Target, the bacterial enamine deaminase RidA: MPEIIKVKSGNLTEETSSYSRLVVAGDTIYVSNTAGRNYVTRELPEDVAGQARQALKNIEGALASVGASLRDVVRIRIFVPDRQDKEIVNRIIGETFKGIDPANTTLCTPLGKLELKVEFEVTAYRRRKPDEPEHRFAITLG

Starting antibody Fv: VH: QITLKESGPTLVKPTQTLTLTCTVSGFSLTDYNVHWIRQPPGKALEWLGVIGGLGWAGYNAAFMSRLTITKDNSKNQVVLTMNNMDPVDTATYYCARNQFYNFALDYWGQGTLVTVSS VL: DIQMTQSPSSLSASVGDRVTITCKASQDIFIGLAWYQQKPGKAPKLLIYDASSRQTGVPDRFSGSGYGTDFTFTISSLQPEDIATYFCQQALILPITFGQGTKLEIK

Co-folded model of the target and the binder:
């Protein structure tokens, strides 16, 4: 029977718009789209790189609240309003997820406020044993 | 072999800032969360906070205004900074790591007693 | 925050006795419960995680059970080296919280 855990961060929007910071459904963790605003200081870095790094820290904190980490991420969706920022964001994601290698979607799309330059949505999967081997294969598509 | 070891001053005067270092070995700070926990003499354990692989830190609300946890992955060190120390902060301070997917603390440092007095 | 209420606060027993300690969570934590042993002047030692799983190297006289809010820790046959304080811990979600402890003494 899948276990359901819903975690909120105290952000008022979660109450008014009826969503959670994350939802655990069995072994899968769904993290809501996450911006680069610091949850404590409310600061928002002016540049996209600062926002991306803060958003990843926010996601790490959300995953950590249920004992998970970025190493559990199997899918990331990247939302970047400005095409010119895509390369910088992809570089930061590449560095952060090196060796984790999640499935990836990148979209150039408007966000809810003009000052928001990037958001990430992640899906994580809890492995049952910390030493369980990961299986990796190379294939040729054609 | 997994080890954690706390180091820093054992005596601090009231109002001073405490800085403790947790040096780890046998695991990567990028893979595991490290917690700080304290135990006043004869009393229960109190969780202070945690730091994650990217440097996100979570804190006990009661200490949040005067507590900072940082780390240096290259030195295998986690640092606790606690401002405005008071005699009631006298305790043994531990660092510990949690298991994957739960917060059971499977490895602990030996602890360091910090006394706050004039 | 999830409060952990542990009982009894102290306990005296004879070698060979069965010892039982209980822990109650203020909210449903499923199996997210750990038990620790702490001897004087030493760091806590993890005995049980996920309510009933024994940590490697822990003797099988130590056991745990429970689900939801009510948890039990048992020493099936008390040994002289088991003199210690025992703590439960909510291990499901941050912030982690501990029970107040049970001081176990040998008669």
């Amino acid at each position: 029977m899948p276990e359901i855990i819903k975690v909120k961060s105290g952000n008022l929007t979660e109450e008014t718009s009826s969503y959670s910071r994350l939802v655990v459904a069995g072994d899968t963790i769904y993290v809501s789209n996450t911006a680069g605003r610091n949850y404590v200081t409310r600061e928002l870095p002016e540049d996209v790189a600062g926002q991306a790094r803060q958003a990843l820290k926010n996601i790490e904190g959300a995953l950590a609240s249920v004992g998970a980490s970025l190493r559990d991420v199997v899918r990331i969706r990247i939302f970047v309003p400005d095409r010119q920022d895509k390369e910088i964001v992809n570089r930061i994601i590449g560095e952060t997820f090196k060796g984790i290698d999640p499935a990836n979607t990148t979209l150039c799309t408007p966000l809810g406020k003009l000052e928001l330059k990037v958001e990430f949505e992640v899906t994580a999967y809890r492995r049952r044993k910390p030493d369980e081997p990961e299986h990796r294969f190379a294939i040729t598509l054609g | 072999q997994i080890t954690l070891k706390e180091s820093g001053p054992t005596l601090v005067k009231p109002t001073q800032t405490l800085t403790l270092t947790c040096t780890v070995s046998g695991f990567s700070l990028t893979d595991y969360n490290v917690h700080w926990i304290r135990q006043p003499p004869g009393k229960a354990l109190e969780w202070l906070g945690v730091i994650g692989g990217l440097g996100w830190a979570g804190y006990n609300a009661a200490f949040m205004s005067r507590l900072t946890i940082t780390k240096d992955n290259s030195k295998n060190q986690v640092v606790l900074t606690m401002n405005n120390m008071d005699p009631v902060d006298t305790a043994t301070y531990y660092c510990a790591r949690n298991q994957f997917y739960n917060f059971a603390l499977d490895y602990w440092g030996q602890g360091t007693l910090v006394t706050v007095s004039s | 925050d999830i409060q952990m209420t542990q009982s009894p606060s102290s306990l005296s027993a004879s070698v060979g006795d069965r010892v039982t300690i209980t822990c109650k969570a203020s909210q449903d934590i499923f199996i997210g419960l750990a038990w620790y042993q702490q001897k004087p002047g030493k760091a806590p030692k993890l005995l049980i995680y996920d309510a009933s799983s024994r940590q490697t190297g822990v003797p099988d006289r130590f056991s745990g059970s429970g689900y939801g809010t009510d948890f039990t820790f048992t020493i099936s046959s008390l040994q002289p080296e088991d003199i210690a304080t025992y703590f439960c811990q909510q291990a499901l979600i941050l912030p982690i919280t501990f029970g107040q402890g049970t001081k176990l003494e040998i008669k």

The site centres on a target helix carrying Glu60, Ala64 and Ser65, and the turn after it at Gly67. The target's N-terminal strand and its loop from Arg126 to Pro130 also contribute. Antibody residues are marked heavy or light, and numbering is sequential along each chain.

All structures and outcomes here are computed predictions, untested by experiment. Each trial modifies the incumbent, the best design so far, and is compared with it.

## Trial 1: heavy 100 and light 93

Heavy Phe100 rests on target Pro130, and light Ile93 on target Val7. Is binding diminished by heavy Phe100 to Gly with light Ile93 to Phe?

Yes, predicted binding is diminished, and the variant has no reliable pose. Glycine removes a hydrophobic side chain and phenylalanine may crowd Val7, so either could be responsible.

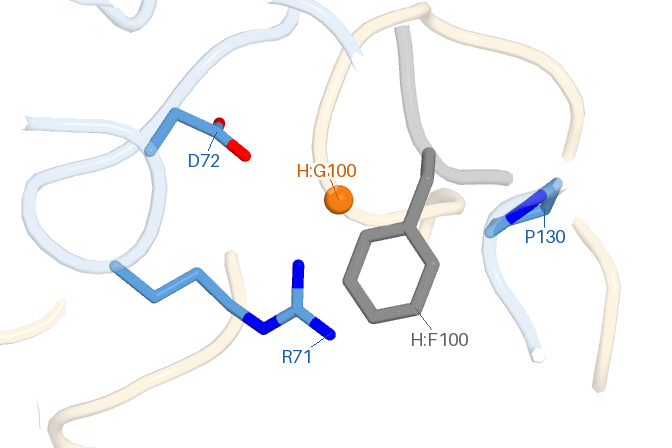
Heavy Phe100 to Gly near target Arg71, Asp72 and Pro130, with the old side chain gray, the new residue orange and the target blue. Throughout, dashed lines are the polar contacts of just the one model drawn; only those that persist from model to model count as bonds in the text.

## Trial 2: light 92

Light Leu92 grazes target Ile5, Ser65 and Val66. How does binding shift, if at all, with light Leu92 to His?

It is predicted to shift downward. The new contacts are uncertain, but a polar ring may suit these mostly nonpolar neighbours poorly.

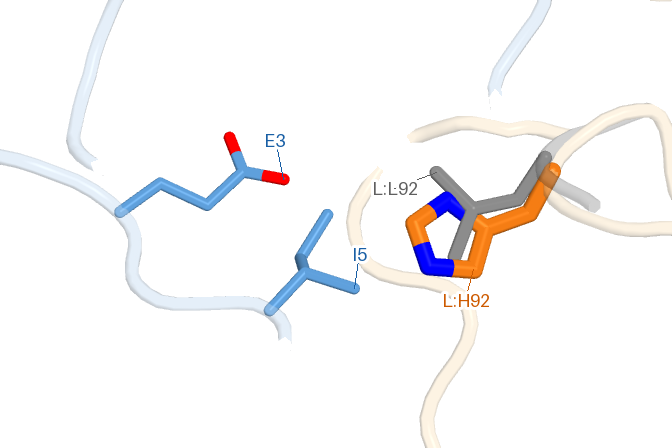
Light Leu92 to His, overlaid on the incumbent's pose, near target Glu3 and Ile5.

## Trial 3: heavy 52 and light 30

Heavy Gly52 just reaches target Glu60, while light Phe30 lies against target Glu3. Should heavy Gly52 to Arg with light Phe30 to Lys bind worse than the incumbent?

Yes, far worse by prediction, with no dependable placement. Positive charges near glutamates do not guarantee salt bridges: arginine may lack room, or the lost aromatic packing may matter.

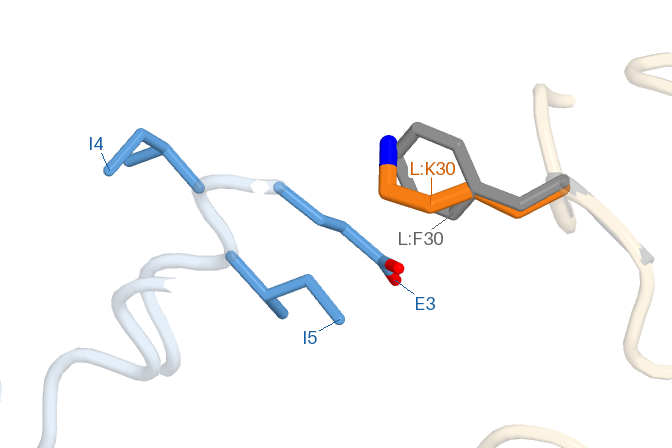
Light Phe30 to Lys, overlaid on the incumbent's pose, near target Glu3, Ile4 and Ile5.

## Trial 4: heavy 56

Heavy Trp56 covers target Lys57, Glu60, Gly61 and Ala64, and its backbone hydrogen-bonds to Glu60. Does heavy Trp56 to Phe diminish binding?

Yes, modelled binding weakens, and the pose is unresolved. Gly61 and Ala64 offer a flat patch of helix, which the broader indole probably covers better.

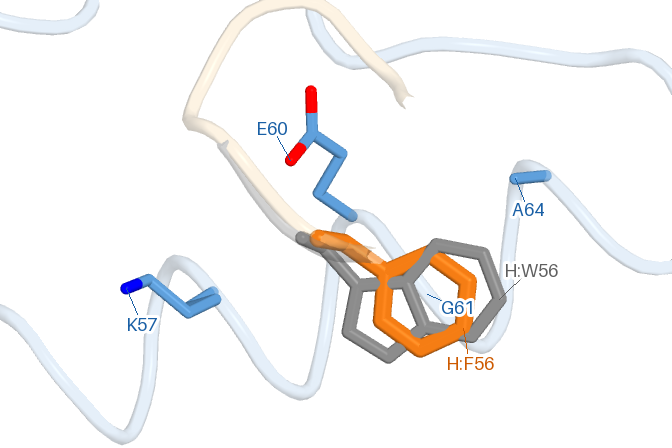
Heavy Trp56 to Phe beside target Lys57, Glu60, Gly61 and Ala64.

## Trial 5: heavy 103

Heavy Phe103 sits against target Ser65, Val66 and Gly67, at the helix's end. Which way, if any, does heavy Phe103 to Tyr move binding?

Computed binding moves down. No trustworthy pose emerges, but the added hydroxyl may find neither space nor a partner.

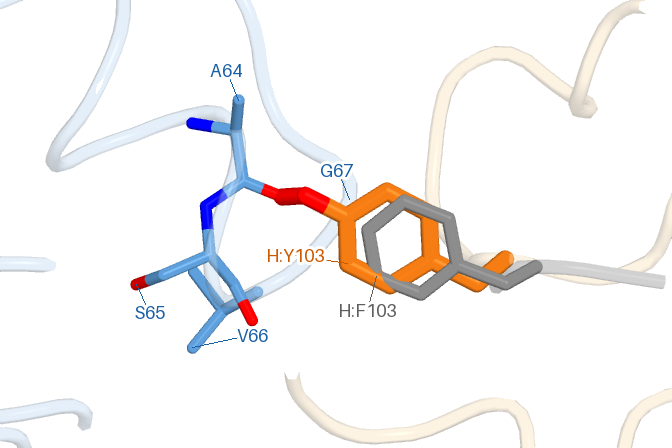
Heavy Phe103 to Tyr beside target Ala64 through Gly67.

## Trial 6: light 92

Light Leu92 has only marginal contact with target Ile5, Ser65 and Val66. Should light Leu92 to Ile bind worse than the incumbent?

Yes, it is expected to bind worse, and its contacts cannot be assigned. Since these residues are equal in size and both hydrophobic, shape probably matters here.

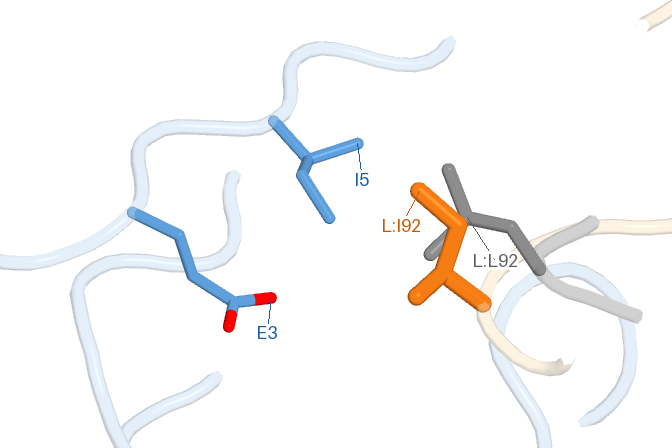
Light Leu92 to Ile near target Glu3 and Ile5.

## Trial 7: heavy 31 and light 93

Heavy Asp31 brushes target Arg71, and light Ile93 meets target Val7. Is binding reduced by heavy Asp31 to Thr with light Ile93 to Arg?

Yes, a reduction is predicted, without a settled pose. Losing a negative charge near Arg71 or a hydrophobic partner for Val7 could each contribute.

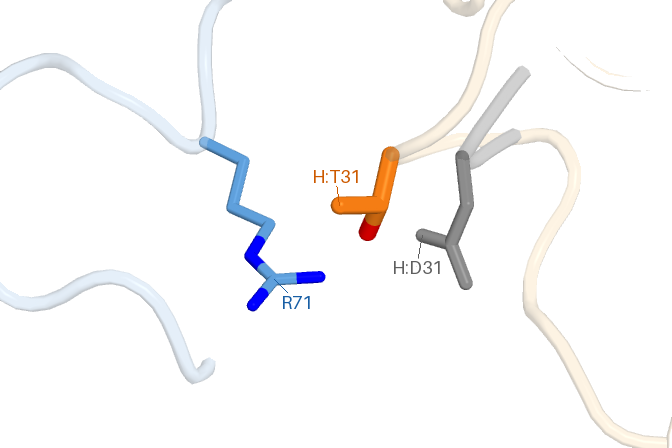
Heavy Asp31 to Thr beside target Arg71.

## Trial 8: light 30 and 94

Light Phe30 contacts target Glu3. Light Leu94 leans on target Ser65, their backbones hydrogen-bonded. How does binding respond to light Phe30 to Lys with light Leu94 to Ile?

Predicted binding falls sharply, leaving the geometry uncertain. Both variants carrying light Lys30 fare badly, which casts suspicion on it, but neither isolates it.

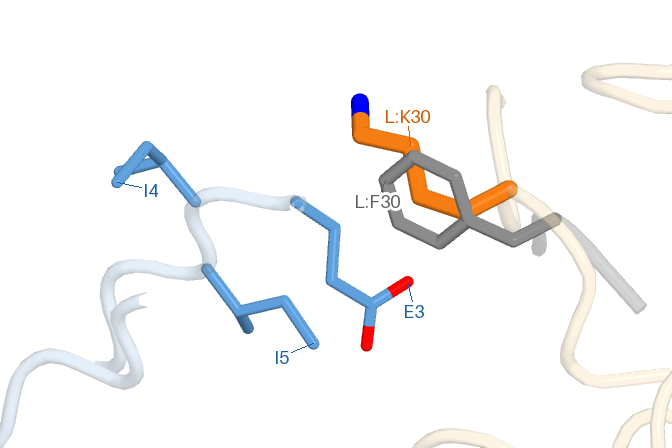
Light Phe30 to Lys near target Glu3, Ile4 and Ile5.

## Trial 9: heavy 54 and 100

Heavy Leu54 nestles against target Leu56, Glu60 and Leu70, its backbone bonded to Glu60. Heavy Phe100 touches target Pro130. Should heavy Leu54 to Ile with heavy Phe100 to Leu bind worse?

No, it is predicted to bind about the same, and the incumbent stays. Heavy Ile54 keeps those contacts and adds target Lys57, while heavy Leu100 meets target Arg71 and Pro130. Heavy Tyr101 trades hydrogen bonds with target Gly67 and Asp72 for bonds to the backbone of Arg128 and Lys129. Preserved hydrophobic packing probably explains the tolerance.

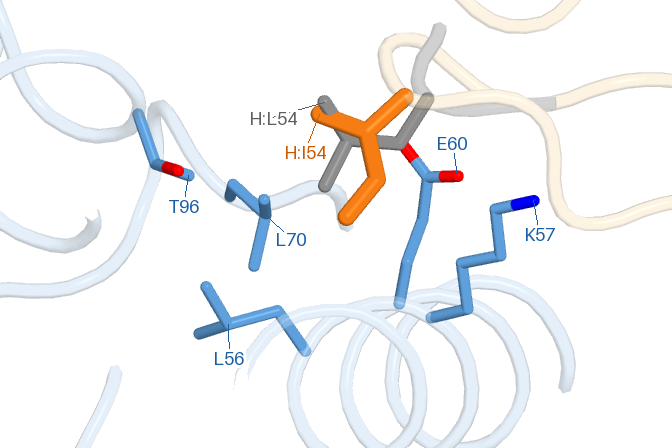
Heavy Leu54 to Ile among target Leu56, Lys57, Glu60, Leu70 and Thr96.

## Trial 10: heavy 103 and light 93

Heavy Phe103 contacts target Ser65 through Gly67, and light Ile93 contacts target Val7. Is binding diminished by heavy Phe103 to Tyr with light Ile93 to Leu?

Yes, computed binding is greatly diminished, with no reliable pose. Tyrosine alone costs less, suggesting that light Leu93 adds a penalty, perhaps by fitting Val7 less well.

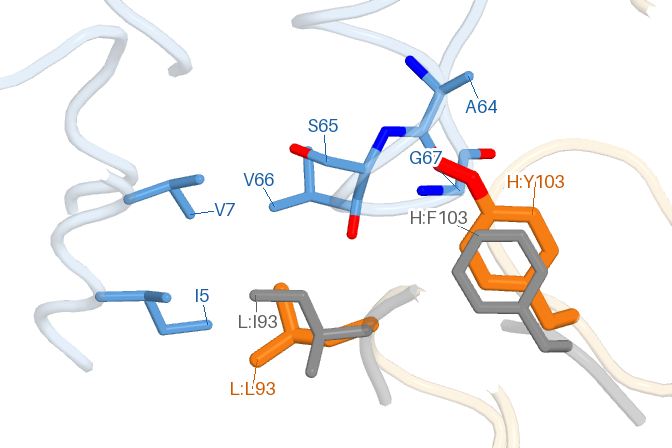
Heavy Phe103 to Tyr and light Ile93 to Leu, with target Ile5, Val7 and Ala64 through Gly67.

## Trial 11: heavy 103

The ring of heavy Phe103 spans target Ser65, Val66 and Gly67. How does binding shift, if at all, with heavy Phe103 to Leu?

Predicted binding shifts strongly upward, and this variant becomes the incumbent. Heavy Leu103 packs only against target Gly67. Elsewhere, heavy Asp31 gains a backbone hydrogen bond to target Ser69 and contact with Arg71, and heavy Asn33 bonds to the backbone of target Ala68. Heavy Tyr101 loses its hold on target Gly67 and Asp72.

Leucine beats phenylalanine, which beats tyrosine. This suggests a cramped spot where a smaller side chain lets neighbouring loops settle.

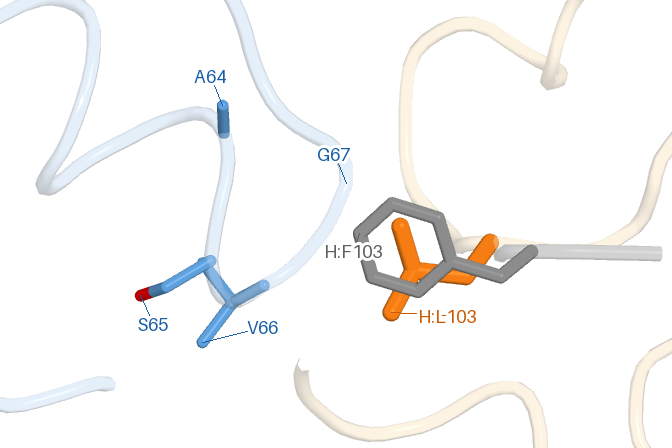
Heavy Phe103 to Leu beside target Ala64 through Gly67.

## Trial 12: heavy 53 and 99

The backbone of heavy Gly53 hydrogen-bonds to target Glu60, and heavy Gln99 skims target Gly67. Should heavy Gly53 to Lys with heavy Gln99 to Ala bind worse than the incumbent?

No, it is expected to bind better, and both substitutions are carried forward. Heavy Lys53 retains the Glu60 bond and adds one to the backbone of target Thr96, while heavy Ala99 lightly touches target Gly67 and Arg71. The bonds to target Ser69 and Ala68 disappear. Lysine's long reach may explain the gain, but its effect cannot be separated from alanine's.

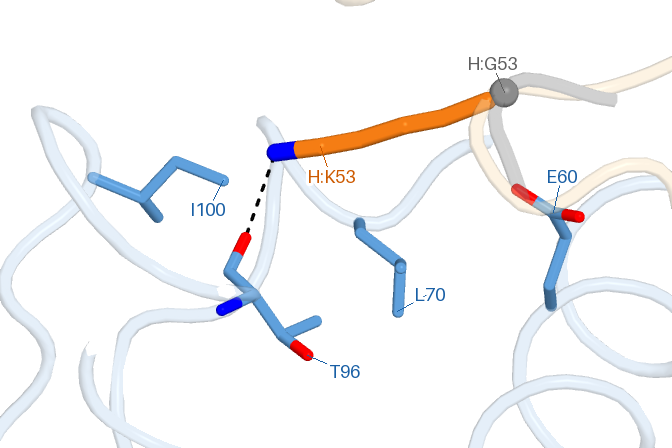
Heavy Gly53 to Lys with target Glu60, Leu70, Thr96 and Ile100.

## Trial 13: heavy 33 and 100

Heavy Asn33 now sits loosely by target Ala64, Ala68 and Ser69, while heavy Phe100 presses on target Arg71, Arg127 and Pro130. Does heavy Asn33 to Lys with heavy Phe100 to Gly diminish binding?

Yes, modelled binding is much weaker. Heavy Lys33 contacts target Ala64 and bonds to the Ala68 backbone, but heavy Gly100 hardly reaches target Gly67 and Arg71. Heavy Asn98 loses its hydrogen bond to target Gly67, and light Asp50 its salt bridge with target Arg128. Lost packing at heavy 100 would fit trials 1 and 9 too, though glycine is never tested alone.

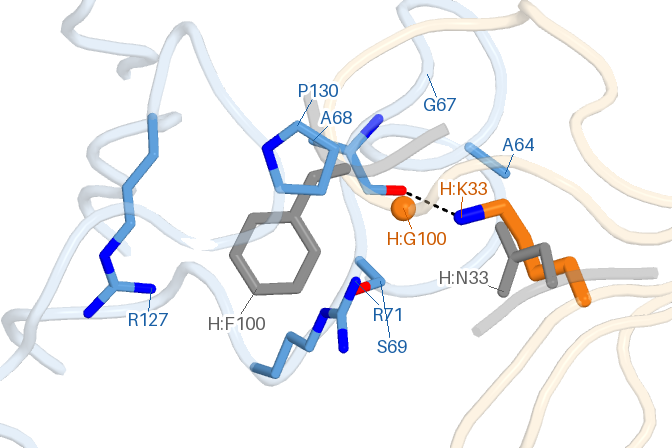
Heavy Asn33 to Lys and heavy Phe100 to Gly, with target Ala64, Ala68, Arg71, Arg127 and Pro130.

## Trial 14: light 93

Light Ile93 still rests on target Val7. What happens to binding with light Ile93 to Arg alone?

It is predicted to drop. Light Arg93 leaves Val7 and only grazes target Ser65, and the same links from heavy Asn98 and light Asp50 are lost. A flexible, charged side chain is probably a poor partner for valine.

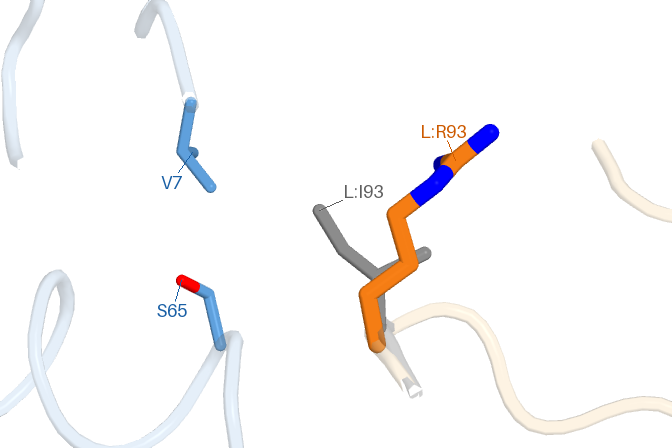
Light Ile93 to Arg near target Val7 and Ser65.

## The best design and what the target favors

The best design comes from trial 12: VH: QITLKESGPTLVKPTQTLTLTCTVSGFSLTDYNVHWIRQPPGKALEWLGVIGKLGWAGYNAAFMSRLTITKDNSKNQVVLTMNNMDPVDTATYYCARNAFYNLALDYWGQGTLVTVSS VL: DIQMTQSPSSLSASVGDRVTITCKASQDIFIGLAWYQQKPGKAPKLLIYDASSRQTGVPDRFSGSGYGTDFTFTISSLQPEDIATYFCQQALILPITFGQGTKLEIK

It carries heavy Gly53 to Lys, Gln99 to Ala and Phe103 to Leu, and is predicted to bind far better than the start.

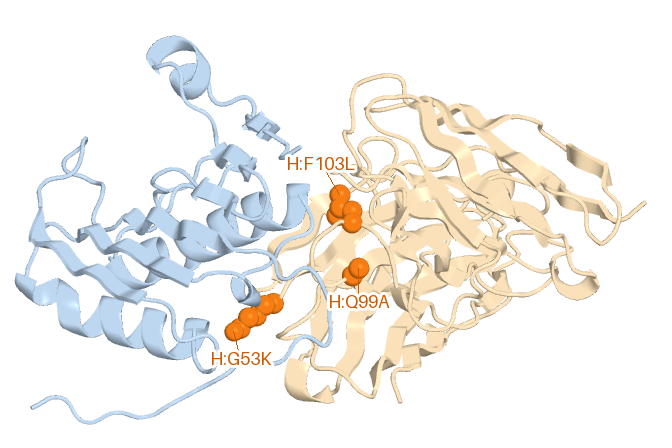
The final complex, with the target pale blue, the antibody pale orange and the changed side chains as orange spheres.

The predictions favor a binder that holds target Glu60 with the backbone of heavy 53 to 56, placing a branched hydrophobic residue at heavy 54 and tryptophan at heavy 56. At the helix's end, they clearly prefer leucine at heavy 103 to phenylalanine or tyrosine. Heavy Lys53 and Ala99 are favored as a pair, and heavy 100 appears to need hydrophobic bulk against target Pro130.

On the light chain, the predictions favor keeping Phe30, Leu92 and Ile93 along the target's N-terminal segment, and Leu94 against target Ser65. They disfavor histidine or isoleucine at light 92 and arginine at light 93. Lysine at light 30 and glycine at heavy 100 also look worth avoiding, though that evidence comes only from paired substitutions.